User: The target is a cupin domain-containing protein from Micrococcales.

Target sequence: MSETKLKKLSVQRKDELPMAPGQTQNAKRYSGVSKENTAVKDLWFGKVVTGPGEISDAHHHGEAETGGYVFKGHGFIRFGERYEEIVTMEEGDFVYVPPFVPHIEGNLSHTEELIWLTTRNPDNIV

Starting minibinder: SLTPEEEKRFKPLKKKLFERFKKGEVSASEAYNEIKANGLDKVAMEALVEFSDYAKKNGIKMKVV

Here is the predicted structure of the unmutated complex.
């Protein structure tokens, strides 16, 4: 349980991050900076590790604005009225996901992991 | 494109999965994975997109994640 009474800089160590299942069958979502482990007001910032060939269900992020960044691997996102639009992302690419926009994301590689760094405001991680 | 043999397997599988999807018994991504497990990888994405589009157009609840 977080003790956040002191307003201090804090470090969340990579091997101590809270983890939950992510948006795909075997994805792991790590909360780096979140209400669970820091004194943030509204921000969420974390890491999602997506296995080879994995793909999410269609979803959206509610009122949250989301920034994504491919730290490692190759990703794709489908969107549009019929999910007909697709963008691919390689290491170093950023994406902005607006509030309420339905999308499907996945790992473009069938053999390698995909690692996203993502941020949300507000933290509405469920 | 599918061979005739693949098409013979795909159509009934997709139909079964779609009925389960509409009942909430399987998600679109779970259907995608089952199609891949049956050696039909090349059309699994098509099914995912089709089921997801159907759900959006017919008011089936979309997840907020």
């Amino acid at each position: 349980m977080s003790e956040t009474k002191l307003k201090k800089l804090s470090v969340q160590r990579k091997d101590e991050l809270p983890m939950a299942p992510g948006q795909t069958q075997n994805a792991k979502r790590y909360s780096g900076v979140s209400k669970e482990n820091t004194a943030v007001k509204d921000l969420w910032f974390g890491k999602v590790v997506t296995g080879p060939g994995e793909i999410s269900d269609a979803h959206h992020h509610g009122e949250a604005e989301t920034g994504g960044y491919v730290f490692k691997g190759h990703g794709f996102i489908r969107f549009g009225e019929r999910y007909e639009e697709i963008v691919t992302m390689e290491e170093g690419d950023f994406v902005y996901v607006p509030p309420f926009v339905p999308h499907i994301e996945g790992n473009l590689s069938h053999t390698e992991e995909l690692i996203w760094l993502t941020t949300r405001n507000p933290d509405n991680i469920v | 494109s599918l061979t005739p043999e693949e098409e013979k397997r795909f159509k009934p599988l997709k139909k079964k999965l779609f009925e389960r999807f509409k009942k909430g018994e399987v998600s679109a991504s779970e259907a995608y994975n089952e199609i891949k497990a049956n050696g039909l990888d090349k059309v699994a994405m098509e099914a995912l997109v089709e089921f997801s589009d159907y759900a959006k157009k017919n008011g089936i609840k979309m997840k907020v994640v």

Model: Every structure and binding outcome here comes from computational prediction, and none is measured.

User: What happens with alanine in place of the binder's Asp53?

Model: Predicted binding is essentially unchanged, so the starting design remains the incumbent. Asp53, in helix 3, rests against the target's Arg82, and alanine does too. The negative charge seems dispensable here.

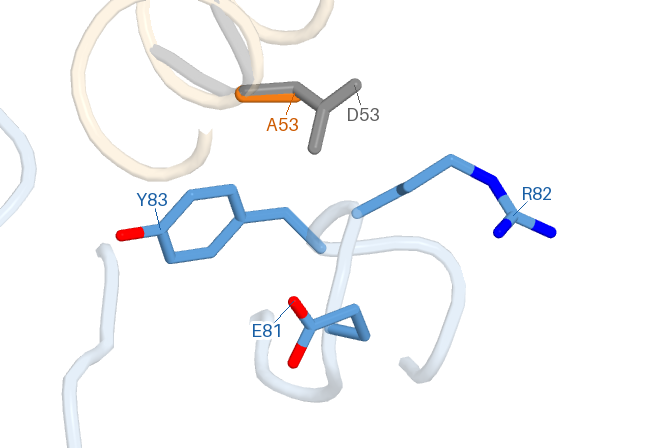
Alanine in place of Asp53 near the target's Glu81, Arg82 and Tyr83, with the old side chain gray, the new one orange and target residues blue. Only one of the repeated predictions is pictured each time, with dashes for its possible hydrogen bonds; the description keeps to bonds found in a majority of the models.

User: And tyrosine in place of Ser29?

Model: This is predicted to weaken binding severely, and it is dropped. Ser29, in helix 2, hydrogen-bonds to the target's Asp57 through both backbone and side chain. The variant has no reliable placement on the target, so a poor fit for the bulky ring is only an inference.

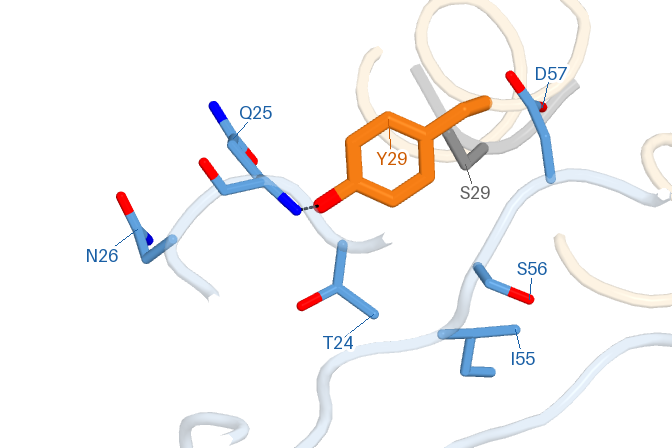
Tyrosine in place of Ser29, with the target's Gln25, Ile55, Ser56 and Asp57.

User: What about glutamine in place of Asp53?

Model: The variant is a far poorer predicted binder, and the incumbent stays. No trustworthy bound arrangement emerges. Since alanine is tolerated, neither the lost charge nor the old contact with the target's Arg82 explains this.

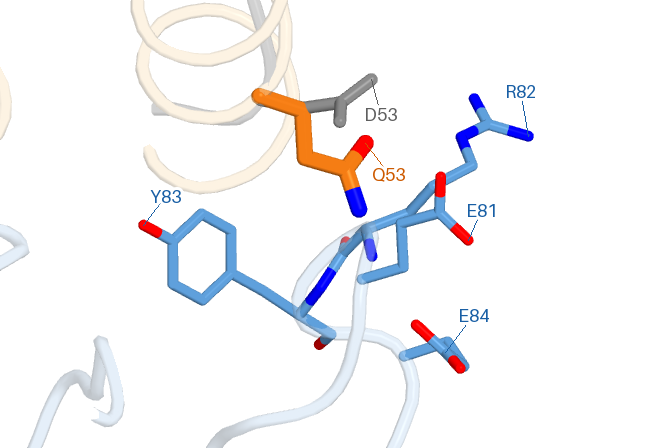
Glutamine in place of Asp53, overlaid on the earlier design's pose beside the target's Glu81, Arg82 and Tyr83.

User: How does glutamate in place of Met45 fare?

Model: It is predicted to strengthen binding greatly, giving a new incumbent. Met45, in helix 3, lies against the target's Ile55, Phe76 and Arg78. Glutamate keeps those contacts and adds a salt bridge to Arg78, while the binder's Tyr32 gains a hydrogen bond to the target's Gly53 backbone. The likely advantage is a side chain long enough to pack that also complements the arginine's charge.

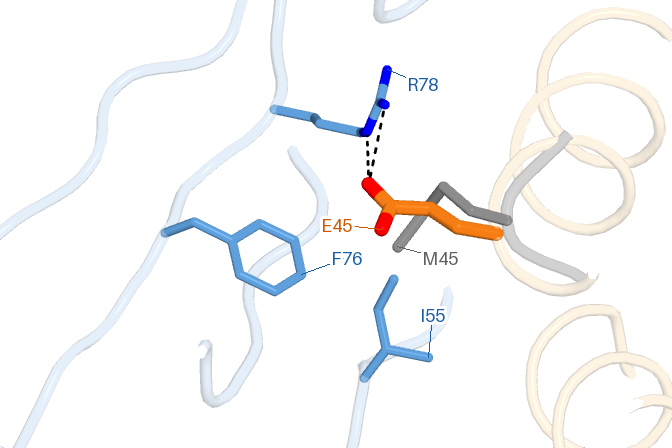
Glutamate in place of Met45, with the target's Ile55, Phe76 and Arg78.

User: What about isoleucine in place of Val26, with arginine in place of Lys56?

Model: The pair is expected to help, and both changes carry forward. Loop position 26 makes no lasting target contact with either residue. In helix 3, Lys56 hydrogen-bonds to the target's backbone at Gly80 and Glu81 and lies against Tyr83 and Pro102. Arginine does the same and also packs against Glu81. Its broad, flat tip may suit this loop, though the round cannot separate the two changes.

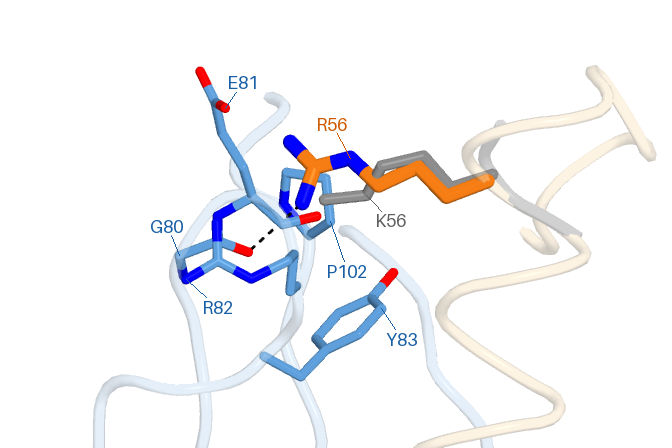
Arginine in place of Lys56, with the target's Gly80, Glu81, Tyr83 and Pro102.

User: Next is glutamate in place of Asp53, plus proline in place of Lys61.

Model: Together they are predicted to stabilize the complex, and this becomes the incumbent. Glu53 leans on the target's Arg82 as aspartate does, and position 61 has no persistent target contact before or after. Proline might stiffen the binder's terminal loop, but the contacts don't account for the gain, and neither change can claim it alone.

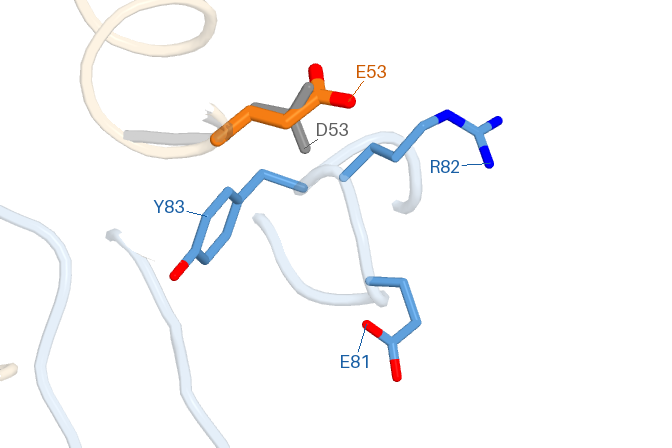
Glutamate in place of Asp53, with the target's Glu81, Arg82 and Tyr83.

User: And valine in place of Ala47, with alanine in place of Leu48?

Model: Predicted binding stays about level, so neither is kept. Both sit in helix 3, where position 47 stays clear of the target. Leu48 packs against the target's Ile55 and Ile104, whereas alanine only grazes Ile55, and the binder's Glu45 also loses its Ile55 contact. Either this packing is dispensable or valine somehow offsets the loss.

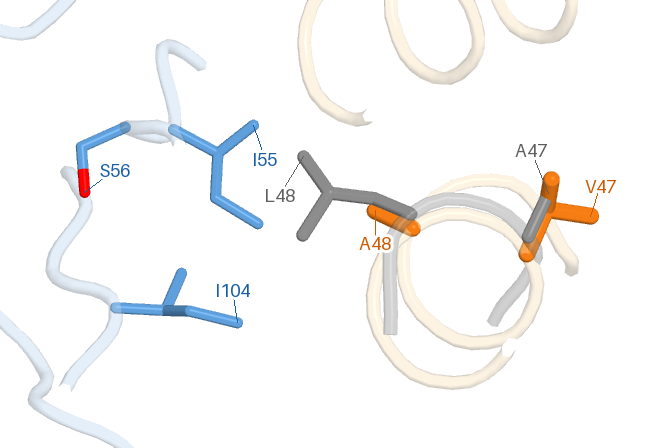
Alanine in place of Leu48 and valine in place of Ala47, with the target's Ile55, Ser56 and Ile104.

User: What comes of histidine in place of Asn33 and tryptophan in place of Glu53?

Model: They make little difference to predicted binding, and the incumbent stands. In helix 2, Asn33's hydrogen bond to the target's Gln25 gives way to histidine packing against Gln25 and Glu54. Tryptophan lies against the target's Glu81 as well as Arg82. The binder's Ser29 trades its side-chain bond to Asp57 for one to the Ile55 backbone, and Glu45 gains packing against Arg78. These gains and losses may cancel.

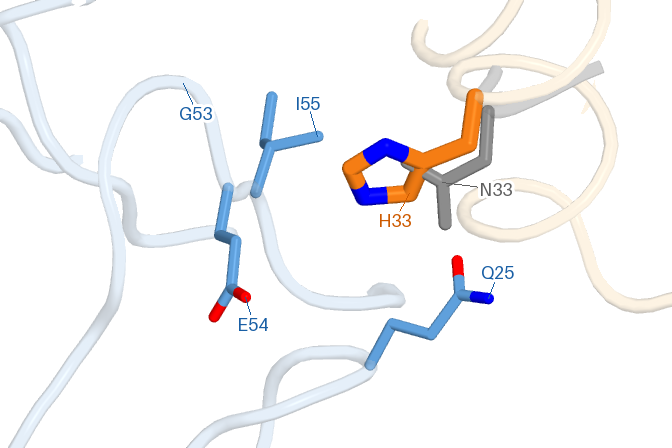
Histidine in place of Asn33, with the target's Gln25, Gly53, Glu54 and Ile55.

User: How about isoleucine in place of Leu48?

Model: That is expected to hurt, so leucine stays. Isoleucine still meets the target's Ile55 but no longer Ile104. The alanine variant lacks that contact too without a net penalty, so its loss is an incomplete explanation. Isoleucine branches close to the backbone, which may fit this helical site awkwardly.

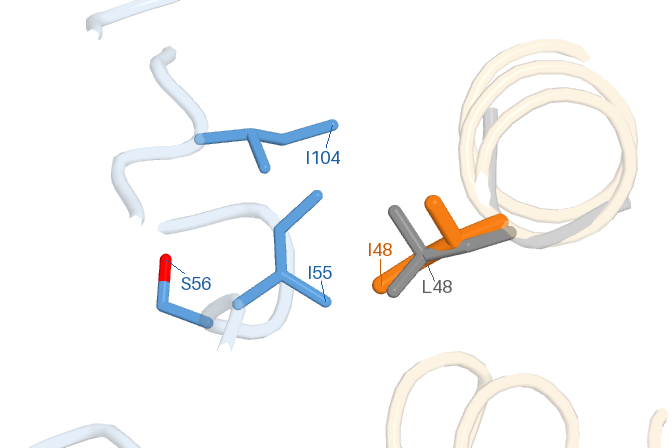
Isoleucine in place of Leu48, with the target's Ile55, Ser56 and Ile104.

User: What about serine in place of Val49, with proline in place of Arg56?

Model: The pair is predicted to impair binding badly and is discarded. In helix 3, Val49 rests on the target's Arg78, while serine touches Tyr83 instead. Proline gives up Arg56's hydrogen bonds and packing, and may distort the helix because it lacks a backbone NH. The binder's Tyr32 also loses its bond to Gly53, and Glu45 its contact with Ile55. Either change could contribute.

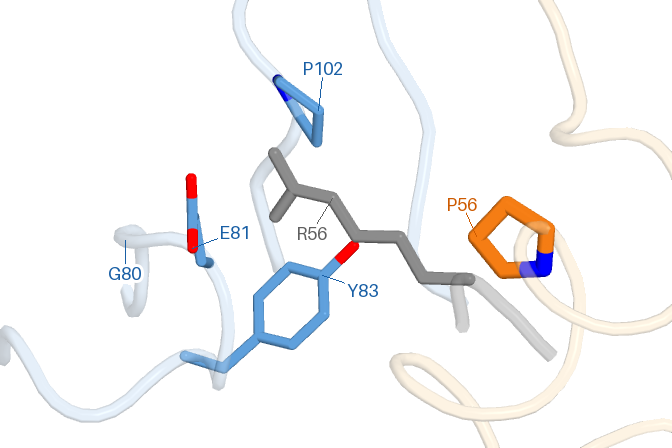
Proline in place of Arg56, with the target's Gly80, Glu81, Tyr83 and Pro102.

User: And arginine in place of Glu45?

Model: This is predicted to destabilize the complex sharply, so glutamate remains. The salt bridge to the target's Arg78 and the packing against Ile55 disappear. Arginine instead touches Phe76 and hydrogen-bonds to the Asn107 backbone, apparently a poor exchange. Alongside the methionine comparison, this points to a preference for negative charge near Arg78.

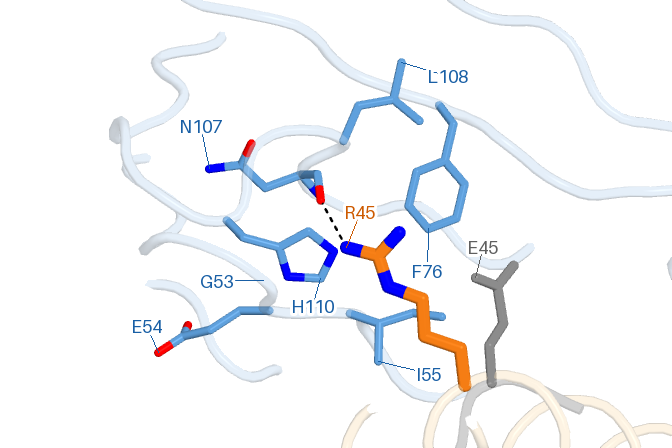
Arginine in place of Glu45, with the target's Ile55, Phe76 and Asn107.

User: What happens with asparagine in place of Glu45 and glutamate in place of Arg56?

Model: The result is a much poorer predicted binder, and neither change is retained. Short, neutral asparagine forms no salt bridge with the target's Arg78 and scarcely reaches Ile55. Glu56 packs against and hydrogen-bonds to the target's Tyr83, but loses the bonds to the Gly80 and Glu81 backbone, as a carboxylate cannot donate to carbonyl oxygens. With both sites disrupted, their shares of the loss are unknown.

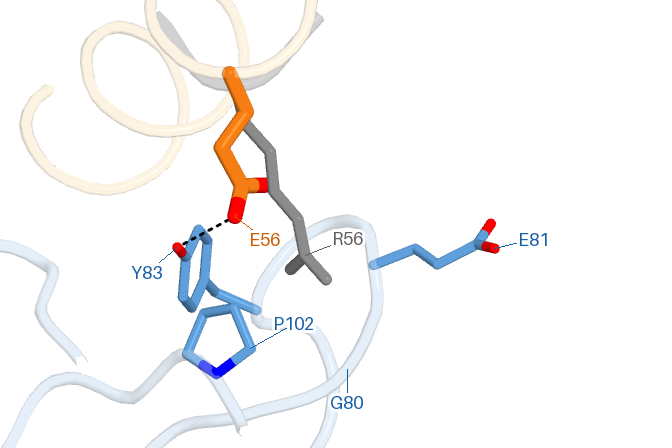
Glutamate in place of Arg56, with the target's Gly80, Glu81, Tyr83 and Pro102.

User: What does tyrosine in place of Ser29 do on the current incumbent?

Model: It is again expected to hurt a great deal, and serine stays. This time there is a pose to read. Tyrosine packs against the target's Thr24, Ser56 and Asp57 and hydrogen-bonds to the backbone of Gln25 and Ile55. However, binder positions 27, 28 and 29 all lose their hydrogen bonds to Asp57, and Tyr32 loses its bond to Gly53. The ring seems to make its own contacts by displacing a more valuable network.

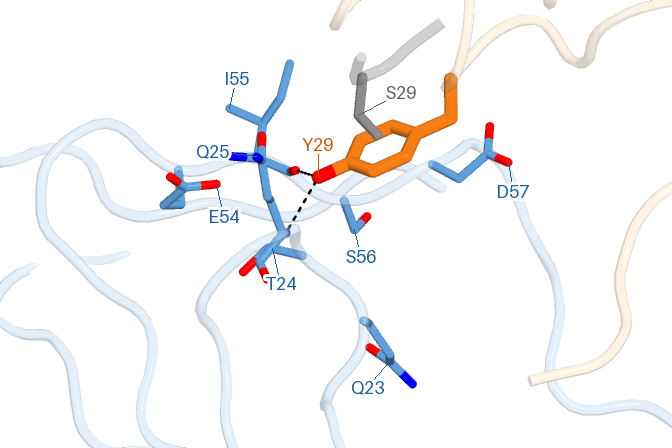
Tyrosine in place of Ser29, with the target's Thr24, Gln25, Ile55, Ser56 and Asp57.

User: And alanine in place of Ser52, with tyrosine in place of Arg56?

Model: These are predicted to weaken binding, leaving the incumbent as it is. Alanine, in helix 3, keeps serine's contact with the target's Tyr83. Tyrosine touches only Glu81, giving up the backbone hydrogen bonds and the packing against Tyr83 and Pro102. That makes position 56 the likelier cause, though it isn't isolated here.

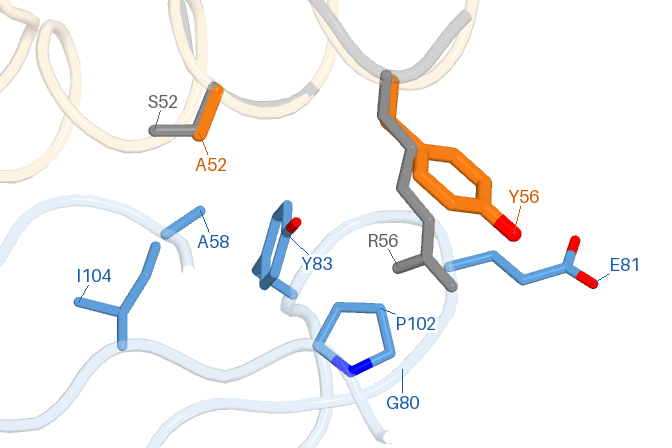
Tyrosine in place of Arg56 and alanine in place of Ser52, with the target's Gly80, Glu81, Tyr83 and Pro102.

User: What about alanine in place of Arg56 by itself?

Model: It is predicted to impair binding, so arginine is kept. Alanine is too short to reach the target's Gly80, Glu81, Tyr83 or Pro102. As a lone change, it shows that the arginine side chain contributes in these predictions, probably through both hydrogen bonding and packing.

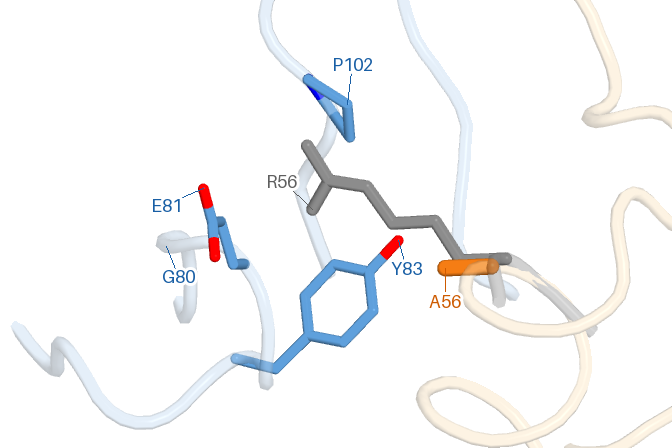
Alanine in place of Arg56, with the target's Gly80, Glu81, Tyr83 and Pro102.

User: How do arginine in place of Val49 and tyrosine in place of Val65 fare?

Model: They are predicted to destabilize the complex greatly and are not adopted. Arg49 packs against the target's Arg78 and Tyr83 but brings positive charge close to Arg78. The binder's Arg56 also loses its hold on Gly80, Tyr83 and Pro102. At the binder's tail, tyrosine keeps valine's packing against the target's Gln23 and His59 and its backbone bonds to His60 and Arg120. Repulsion at position 49 is the more plausible cause, though unproven.

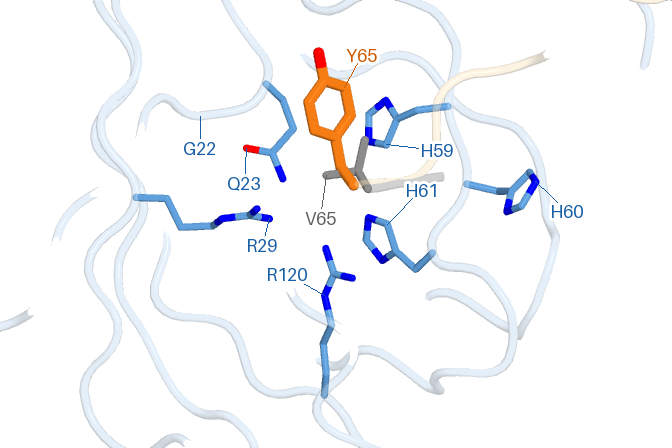
Tyrosine in place of Val65, with the target's Gln23, His59, His60 and Arg120.

User: Which design is best overall, and what does this target want?

Model: The incumbent from round six, a far better predicted binder than the start, with a confidently modelled interface. It carries Ile26, Glu45, Glu53, Arg56 and Pro61.

Final sequence: SLTPEEEKRFKPLKKKLFERFKKGEISASEAYNEIKANGLDKVAEEALVEFSEYARKNGIPMKVV

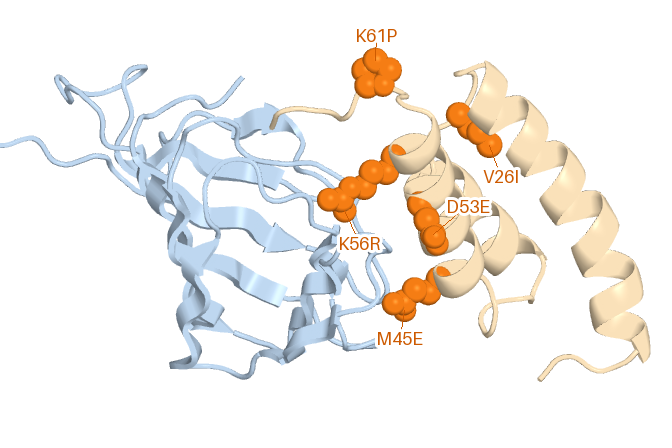
The final complex, with the target pale blue, the binder pale orange and side chains that differ from the start as orange spheres.

The predictions favor glutamate at binder position 45, pairing with the target's Arg78, and a long, positive hydrogen-bond donor such as arginine at 56, reaching the Gly80 and Glu81 backbone. They favor a small serine at 29, letting positions 27 to 29 bond to the target's Asp57.

Around these anchors, the favored design puts Tyr32 and Leu48 against the target's Ile55, Val49 against Arg78, and its tail backbone along His60, with Met62 packing nearby. The evidence for these is thinner, and Tyr32 and Met62 are never varied. Position 53 accepts quite different side chains, although glutamine fares badly for unexplained reasons.

The predictions argue against a bulky ring at 29, isoleucine at 48, positive charge facing the target's Arg78, and any residue at 56 that gives up the bonds to the target's backbone.